The target is a WG repeat-containing protein from Bacteroidaceae.

Target sequence: MKFFIDYNECLEHKQIIYRKDEYSFDTTPYIYEFDFEIEINTIFLTVVDSKIIQLNGFCGLSEKNLYYDVPKAKKGTLKLLHSEKYIFSAGTAKLNDKDWKTFINPQTGWACIGEPQRQGYTVEFIDNCIAVVDKNQELIALWIHPFFL

Starting minibinder sequence: MRIYVSNHDFHVDLPSVIEGENDEEVAERYREVLAEYYDELTESERRRMEEYLRVLRNKGVRGYAEYFLSRR

The two are predicted to dock like this:
Amino acid sequence: MKFFIDYNECLEHKQIIYRKDEYSFDTTPYIYEFDFEIEINTIFLTVVDSKIIQLNGFCGLSEKNLYYDVPKAKKGTLKLLHSEKYIFSAGTAKLNDKDWKTFINPQTGWACIGEPQRQGYTVEFIDNCIAVVDKNQELIALWIHPFFL
Amino acid sequence: MRIYVSNHDFHVDLPSVIEGENDEEVAERYREVLAEYYDELTESERRRMEEYLRVLRNKGVRGYAEYFLSRR
């Protein structure tokens, strides 16, 4: 599954919330009508017209402390390359078979899902949500600063 | 409150999210989805949804999240 970044389009002006009592990320406002979802562990990235526009799902944030700096990112959009190829029965596709590690910096509130040490091309594609894409156009990390409830 | 449905575990396109104002309402809305899709589900899928409904009824949304996360 391959991604690309478009810095000429505006990011999603939405708020990502983390509900500690429910172990969940949500994007508000939530969009119910979409093309399909990409599953990473137990979280979902929502695809509309090839764009990743929301993030929701279950995620534990107490696994590991985050010692890495949040990457710098320009605002733009994260897009799925050849999104038409991922029309699946039941409307969900796994990103890969990897178990993605979760990290949290409790002082700043920044979380990382994936590989916080790896460098790549970055985009803030939802307010306070940064994707890291490697040279092979593969997603390697999501950095999130949610509003904690 | 809400729970997330992993649709790749089912051969039908279930609602991706089920929400309600409290644990009891989420559980009832989940039961309504199970009832709506029942005839399209396999026996194995029916048992899986019934197990998840039992977890929701006994432990609420938080317990469902813990159960789902533990099965990864």

Every structure and effect here is computed rather than measured, with each outcome resting on how a prediction model rates the interface.

The first trial puts serine in place of Arg62 and phenylalanine in place of Ala65, both in the binder's third helix, and is expected to hurt greatly. Arg62 forms a salt bridge with target Asp21 and hydrogen bonds to Tyr23 and the nearby backbone, while Ala65 sits against target Tyr23 and Phe58. The variant cannot be placed reliably on the target. Lost polar contacts or crowding by the new ring could be responsible, and the starting design remains the baseline.

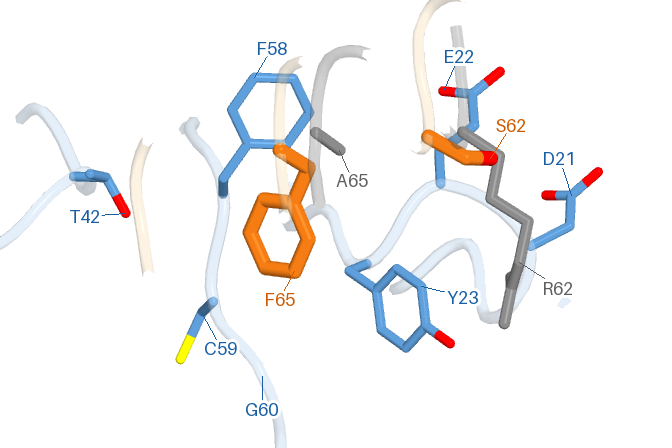
Ser62 and Phe65 near target Asp21, Tyr23 and Phe58, with old side chains gray, new ones orange and target residues blue. In every panel, a dashed line is a polar contact in that particular model; the description keeps to bonds found in a majority of the models.

Glycine in place of Arg2, with isoleucine in place of Phe10, is also expected to hurt badly. Arg2, on the binder's first strand, pairs with target Asp26, whereas the loop residue Phe10 only grazes target Ala90. No dependable complex emerges. Glycine removes the salt bridge and may loosen the strand, but its effect cannot be separated from that of the isoleucine.

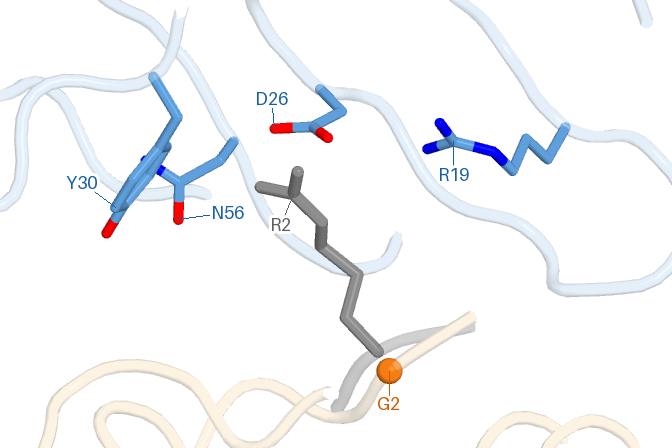
Glycine in place of Arg2, with target Arg19, Asp26 and Tyr30.

With histidine in place of Asn7 and leucine in place of Asp13, little change is expected. Both original loop residues rest on target Ala90. Leu13 keeps that contact and His7 hydrogen bonds to target Thr92, but binder Ser6 loses its bond to target Glu39. The gain and loss may cancel, and neither replacement is kept.

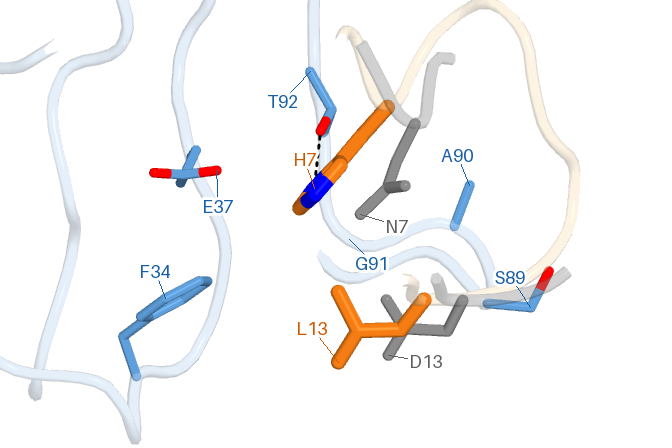
His7 and Leu13 beside target Ala90, Gly91 and Thr92.

Glutamine in place of Tyr4, together with tyrosine in place of Leu69, is expected to hurt severely. Tyr4 lies against target Phe44, Asn56, Gly57 and Phe58 and hydrogen bonds to Asp26 and the Phe25 backbone. Leu69, in the third helix, fits among target Tyr23, Thr42, Phe58 and Cys59. The variant's position is uncertain, perhaps because both packing sites are disturbed at once.

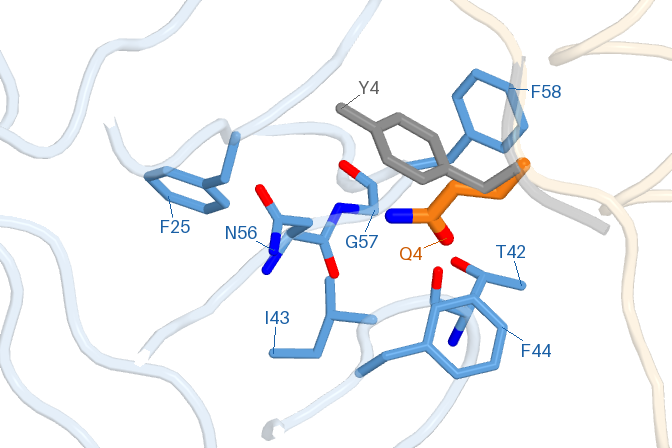
Glutamine in place of Tyr4, overlaid on the baseline pose near target Phe44, Asn56 and Phe58.

Valine in place of Phe68 is expected to help greatly. Both side chains reach from the third helix to target Thr42 and Phe58. Elsewhere, binder Ser6 gains contact with target Phe44, and binder Arg62 loses its bond to the backbone of target Lys20. These shifts hardly explain so large a gain, though the smaller side chain may let the helix settle more comfortably. This variant becomes the baseline.

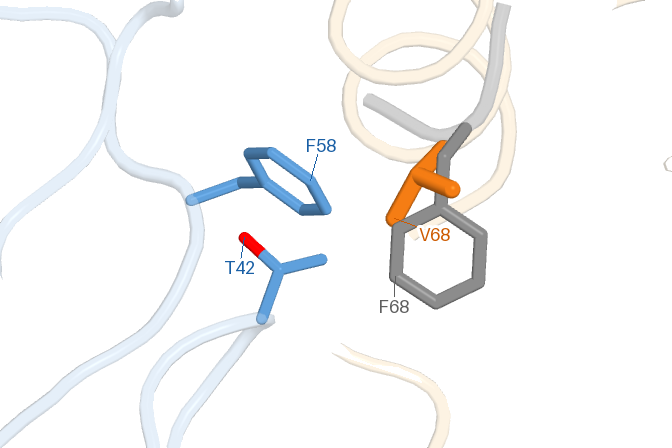
Valine in place of Phe68, beside target Thr42 and Phe58.

Next come methionine in place of Tyr4 and glutamate in place of Val68, a pair expected to hurt greatly. The model finds no trustworthy arrangement. Methionine cannot reproduce the tyrosine's hydrogen bond to target Asp26, and glutamate brings a charge to where valine meets target Thr42 and Phe58. Either could be costly.

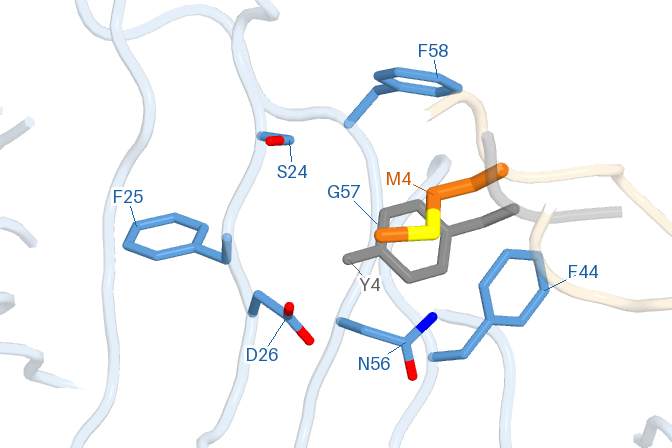
Methionine in place of Tyr4, with target Asp26, Phe44 and Phe58.

On its own, leucine in place of Arg62 is expected to hurt badly. The arginine engages both the charge and the backbone of target Asp21 and hydrogen bonds to Tyr23. Leucine's side chain can do none of this, and the binder's placement becomes unreliable. Hydrophobic bulk is apparently no substitute for a long hydrogen bond donor here.

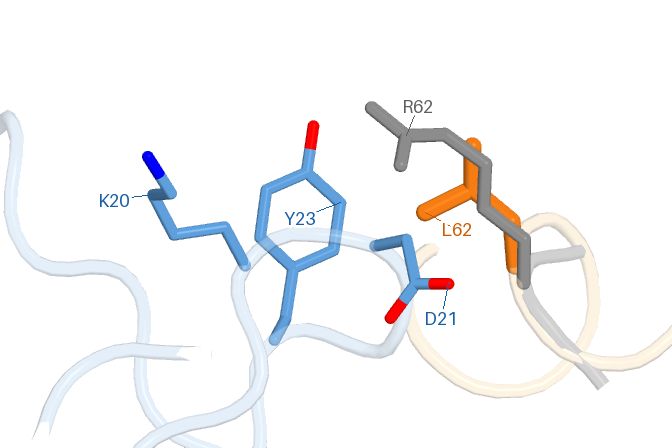
Leucine in place of Arg62, near target Lys20, Asp21 and Tyr23.

Arginine in place of Tyr4 is expected to hurt severely. In principle it could pair with target Asp26, yet no convincing complex is predicted. The likely loss is the aromatic ring's fit against target Phe44, Asn56, Gly57 and Phe58.

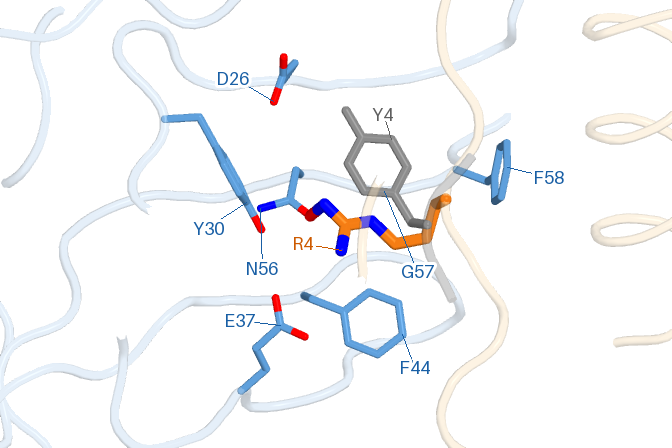
Arginine in place of Tyr4, with target Asp26, Glu37, Phe44 and Phe58.

Lysine in place of Tyr4 is likewise expected to hurt greatly, again leaving the binding geometry unresolved. A flexible, charged chain seems poorly suited to the surface around target Phe44 and Phe58, even with acidic residues nearby.

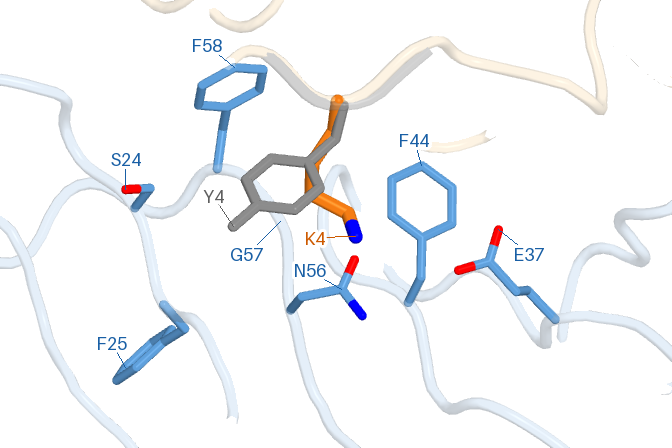
Lysine in place of Tyr4, overlaid on the baseline pose near target Glu37, Phe44 and Phe58.

A trial of leucine in place of Val5 is expected to help. On the first strand, valine makes no consistent target contact, and leucine only brushes target Phe44, which binder Ser6 no longer touches. The contacts offer no clear explanation. Leu5 joins Val68 in the baseline.

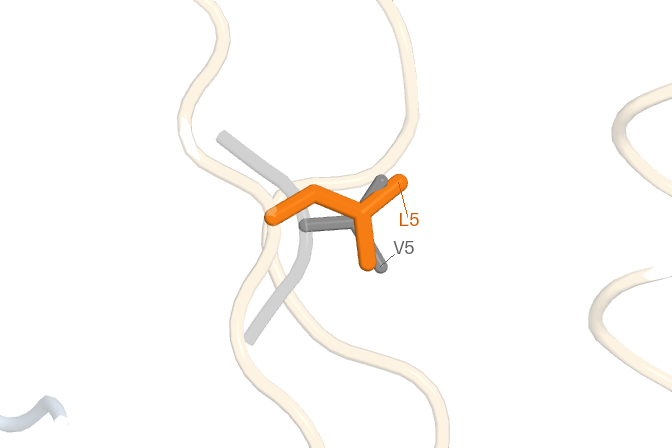
Leucine in place of Val5, with no target residue close enough to draw.

Phenylalanine in place of Tyr4, combined with asparagine in place of Val61, is expected to hurt. Phe4 preserves the ring's packing but lacks the hydroxyl that bonds to target Asp26. Asn61 largely gives up valine's contact with target Glu22, and binder Glu66 loses its bond to target Tyr23, although binder Ser6 and Ser16 gain some packing. The penalty is milder than in earlier trials at position 4, which suggests that the ring matters, but it cannot be assigned to either replacement alone.

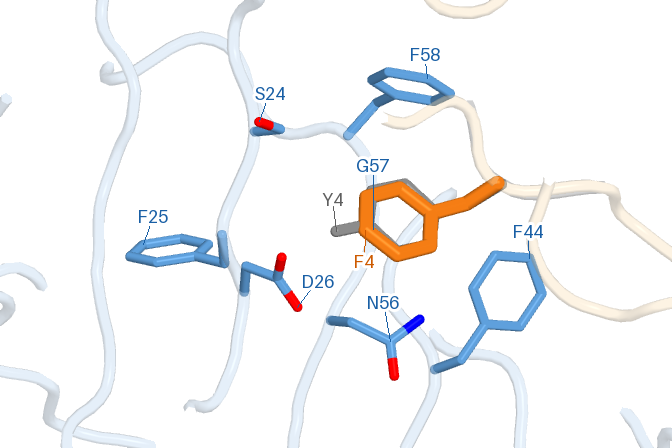
Phenylalanine in place of Tyr4, with target Asp26, Phe44 and Phe58.

Putting phenylalanine in place of Arg2 and glutamine in place of Leu5 is expected to hurt badly. Arg2 contacts target Tyr30 and pairs with Asp26, while Leu5 scarcely reaches the target. The variant has no reliable docked position. The lost salt bridge may matter, or a polar residue at position 5 may unsettle the binder's own packing.

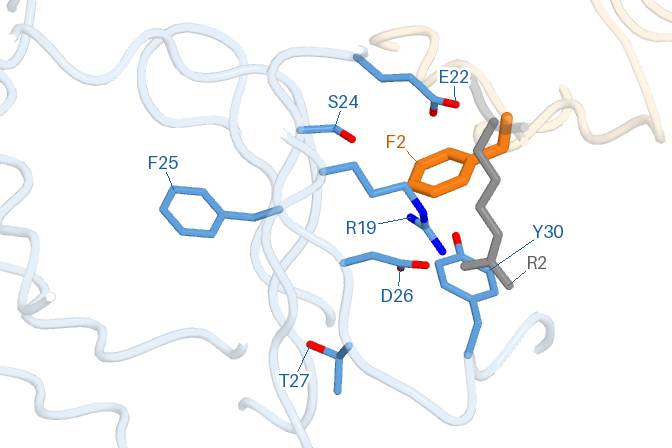
Phenylalanine in place of Arg2, overlaid on the baseline pose near target Arg19, Asp26 and Tyr30.

Glutamate in place of Asp13 is expected to make little difference. The longer side chain keeps the charge and the contact with target Ala90, and also reaches Gly91. This loop position seems tolerant, and the baseline retains aspartate.

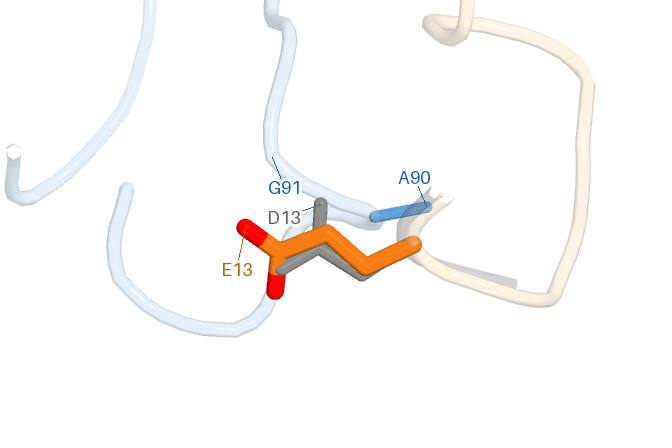
Glutamate in place of Asp13, beside target Ala90 and Gly91.

At the binder's C terminus, glutamine in place of Arg72 is expected to be about neutral. Arginine touches target Asn41 and Thr42, pairs with Asp99 and bonds to the Trp100 backbone. Glutamine keeps only the Asn41 contact, so the other interactions probably contribute little, as often happens at a mobile chain end.

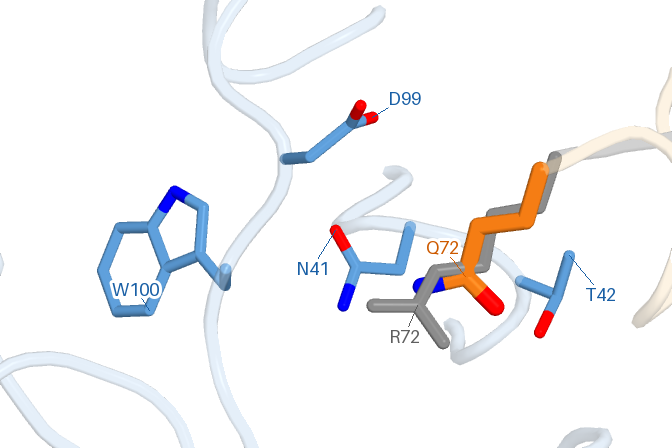
Glutamine in place of Arg72, with target Asn41, Thr42, Asp99 and Trp100.

Histidine in place of Arg72 is expected neither to help nor to hurt. It stays against target Asn41 and Thr42 and exchanges the salt bridge to Asp99 for a hydrogen bond. A full positive charge again seems dispensable, and the baseline is unchanged.

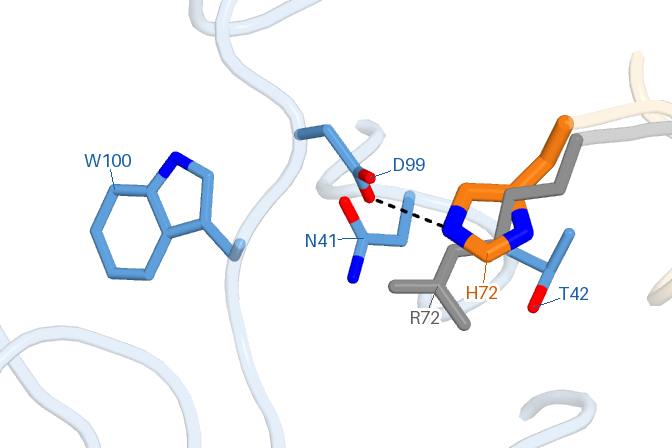
Histidine in place of Arg72, near target Asn41, Thr42 and Asp99.

Together, tyrosine in place of His8 and methionine in place of Leu69 are expected to help. In its loop, Tyr8 keeps histidine's packing against target Thr92 and Lys94 but loses the bond to Glu39. Met69 retains target Tyr23, Phe58 and Cys59 and adds Thr42, perhaps because its flexible chain adapts to the patch. Among other shifts, the backbone of binder Asn7 bonds to target Thr92, while binder Arg62 loses its salt bridge to target Asp21. Neither replacement can take sole credit, and both enter the baseline.

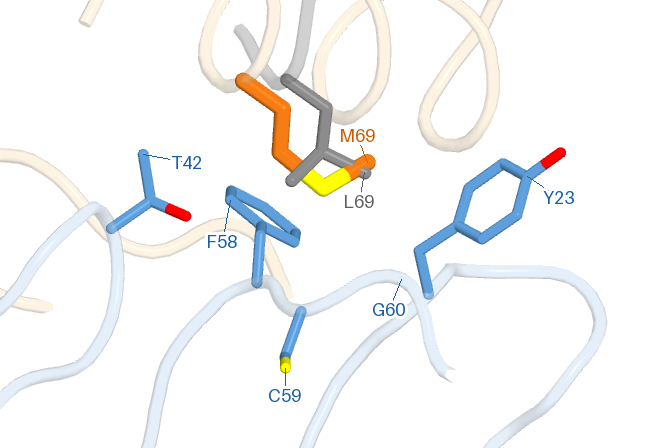
Methionine in place of Leu69, among target Tyr23, Thr42, Phe58 and Cys59.

Glutamine in place of Tyr4, this time alone, is expected to hurt greatly. Of the tyrosine's contacts, only that with target Phe44 survives. Binder Ser6, Asn7 and Ser16 also lose their hydrogen bonds to target Glu39, Thr92 and Glu37, respectively, suggesting that Tyr4 holds the neighboring loop in position.

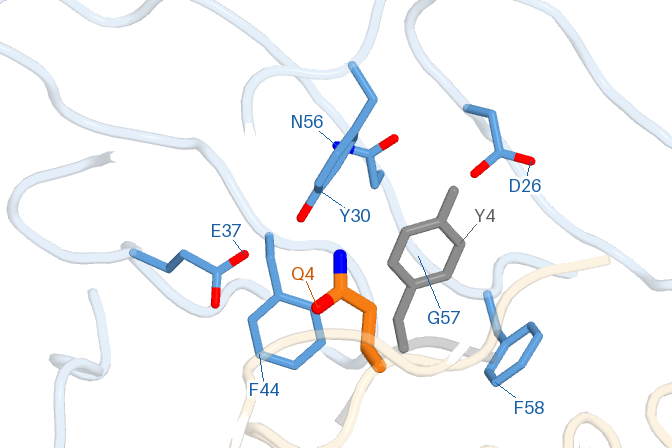
Glutamine in place of Tyr4, with target Asp26, Glu37, Phe44 and Phe58.

The best design of the series carries Leu5, Tyr8, Val68 and Met69, and its predicted interface ranks far above that of the start.

Final sequence: MRIYLSNYDFHVDLPSVIEGENDEEVAERYREVLAEYYDELTESERRRMEEYLRVLRNKGVRGYAEYVMSRR

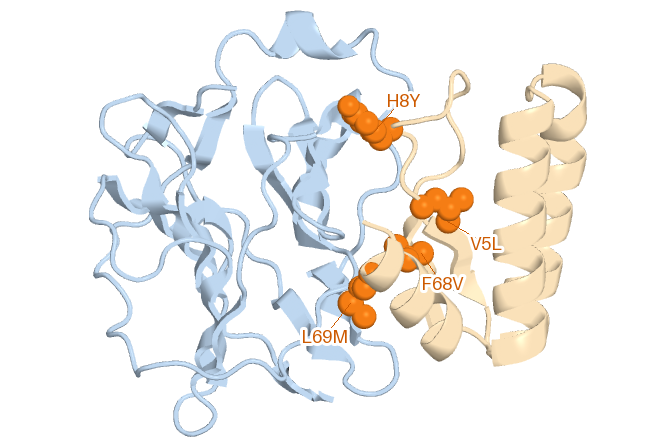
The whole final complex, with the target pale blue, the binder pale orange and side chains that differ from the start as orange spheres.

For this target, the predictions favor a binder whose first strand and third helix meet around target Phe58. Binder position 4 wants tyrosine, with its ring against target Phe44 and Phe58 and a hydrogen bond to Asp26. Position 62 favors arginine, probably for its hydrogen bonds to target Tyr23 and the nearby backbone, since the best design does without the salt bridge. Position 68 prefers compact valine to phenylalanine, and position 5 prefers leucine to valine despite little direct contact.

Support for binder Arg2, Tyr8, Ala65 and Met69 is less certain because it comes from paired replacements, while positions 7, 13 and 72 appear to tolerate those tried. The predictions argue most clearly against trading the ring at position 4 for a flexible polar or charged chain, stripping the polar group from position 62, and placing a bulky aromatic ring at position 68.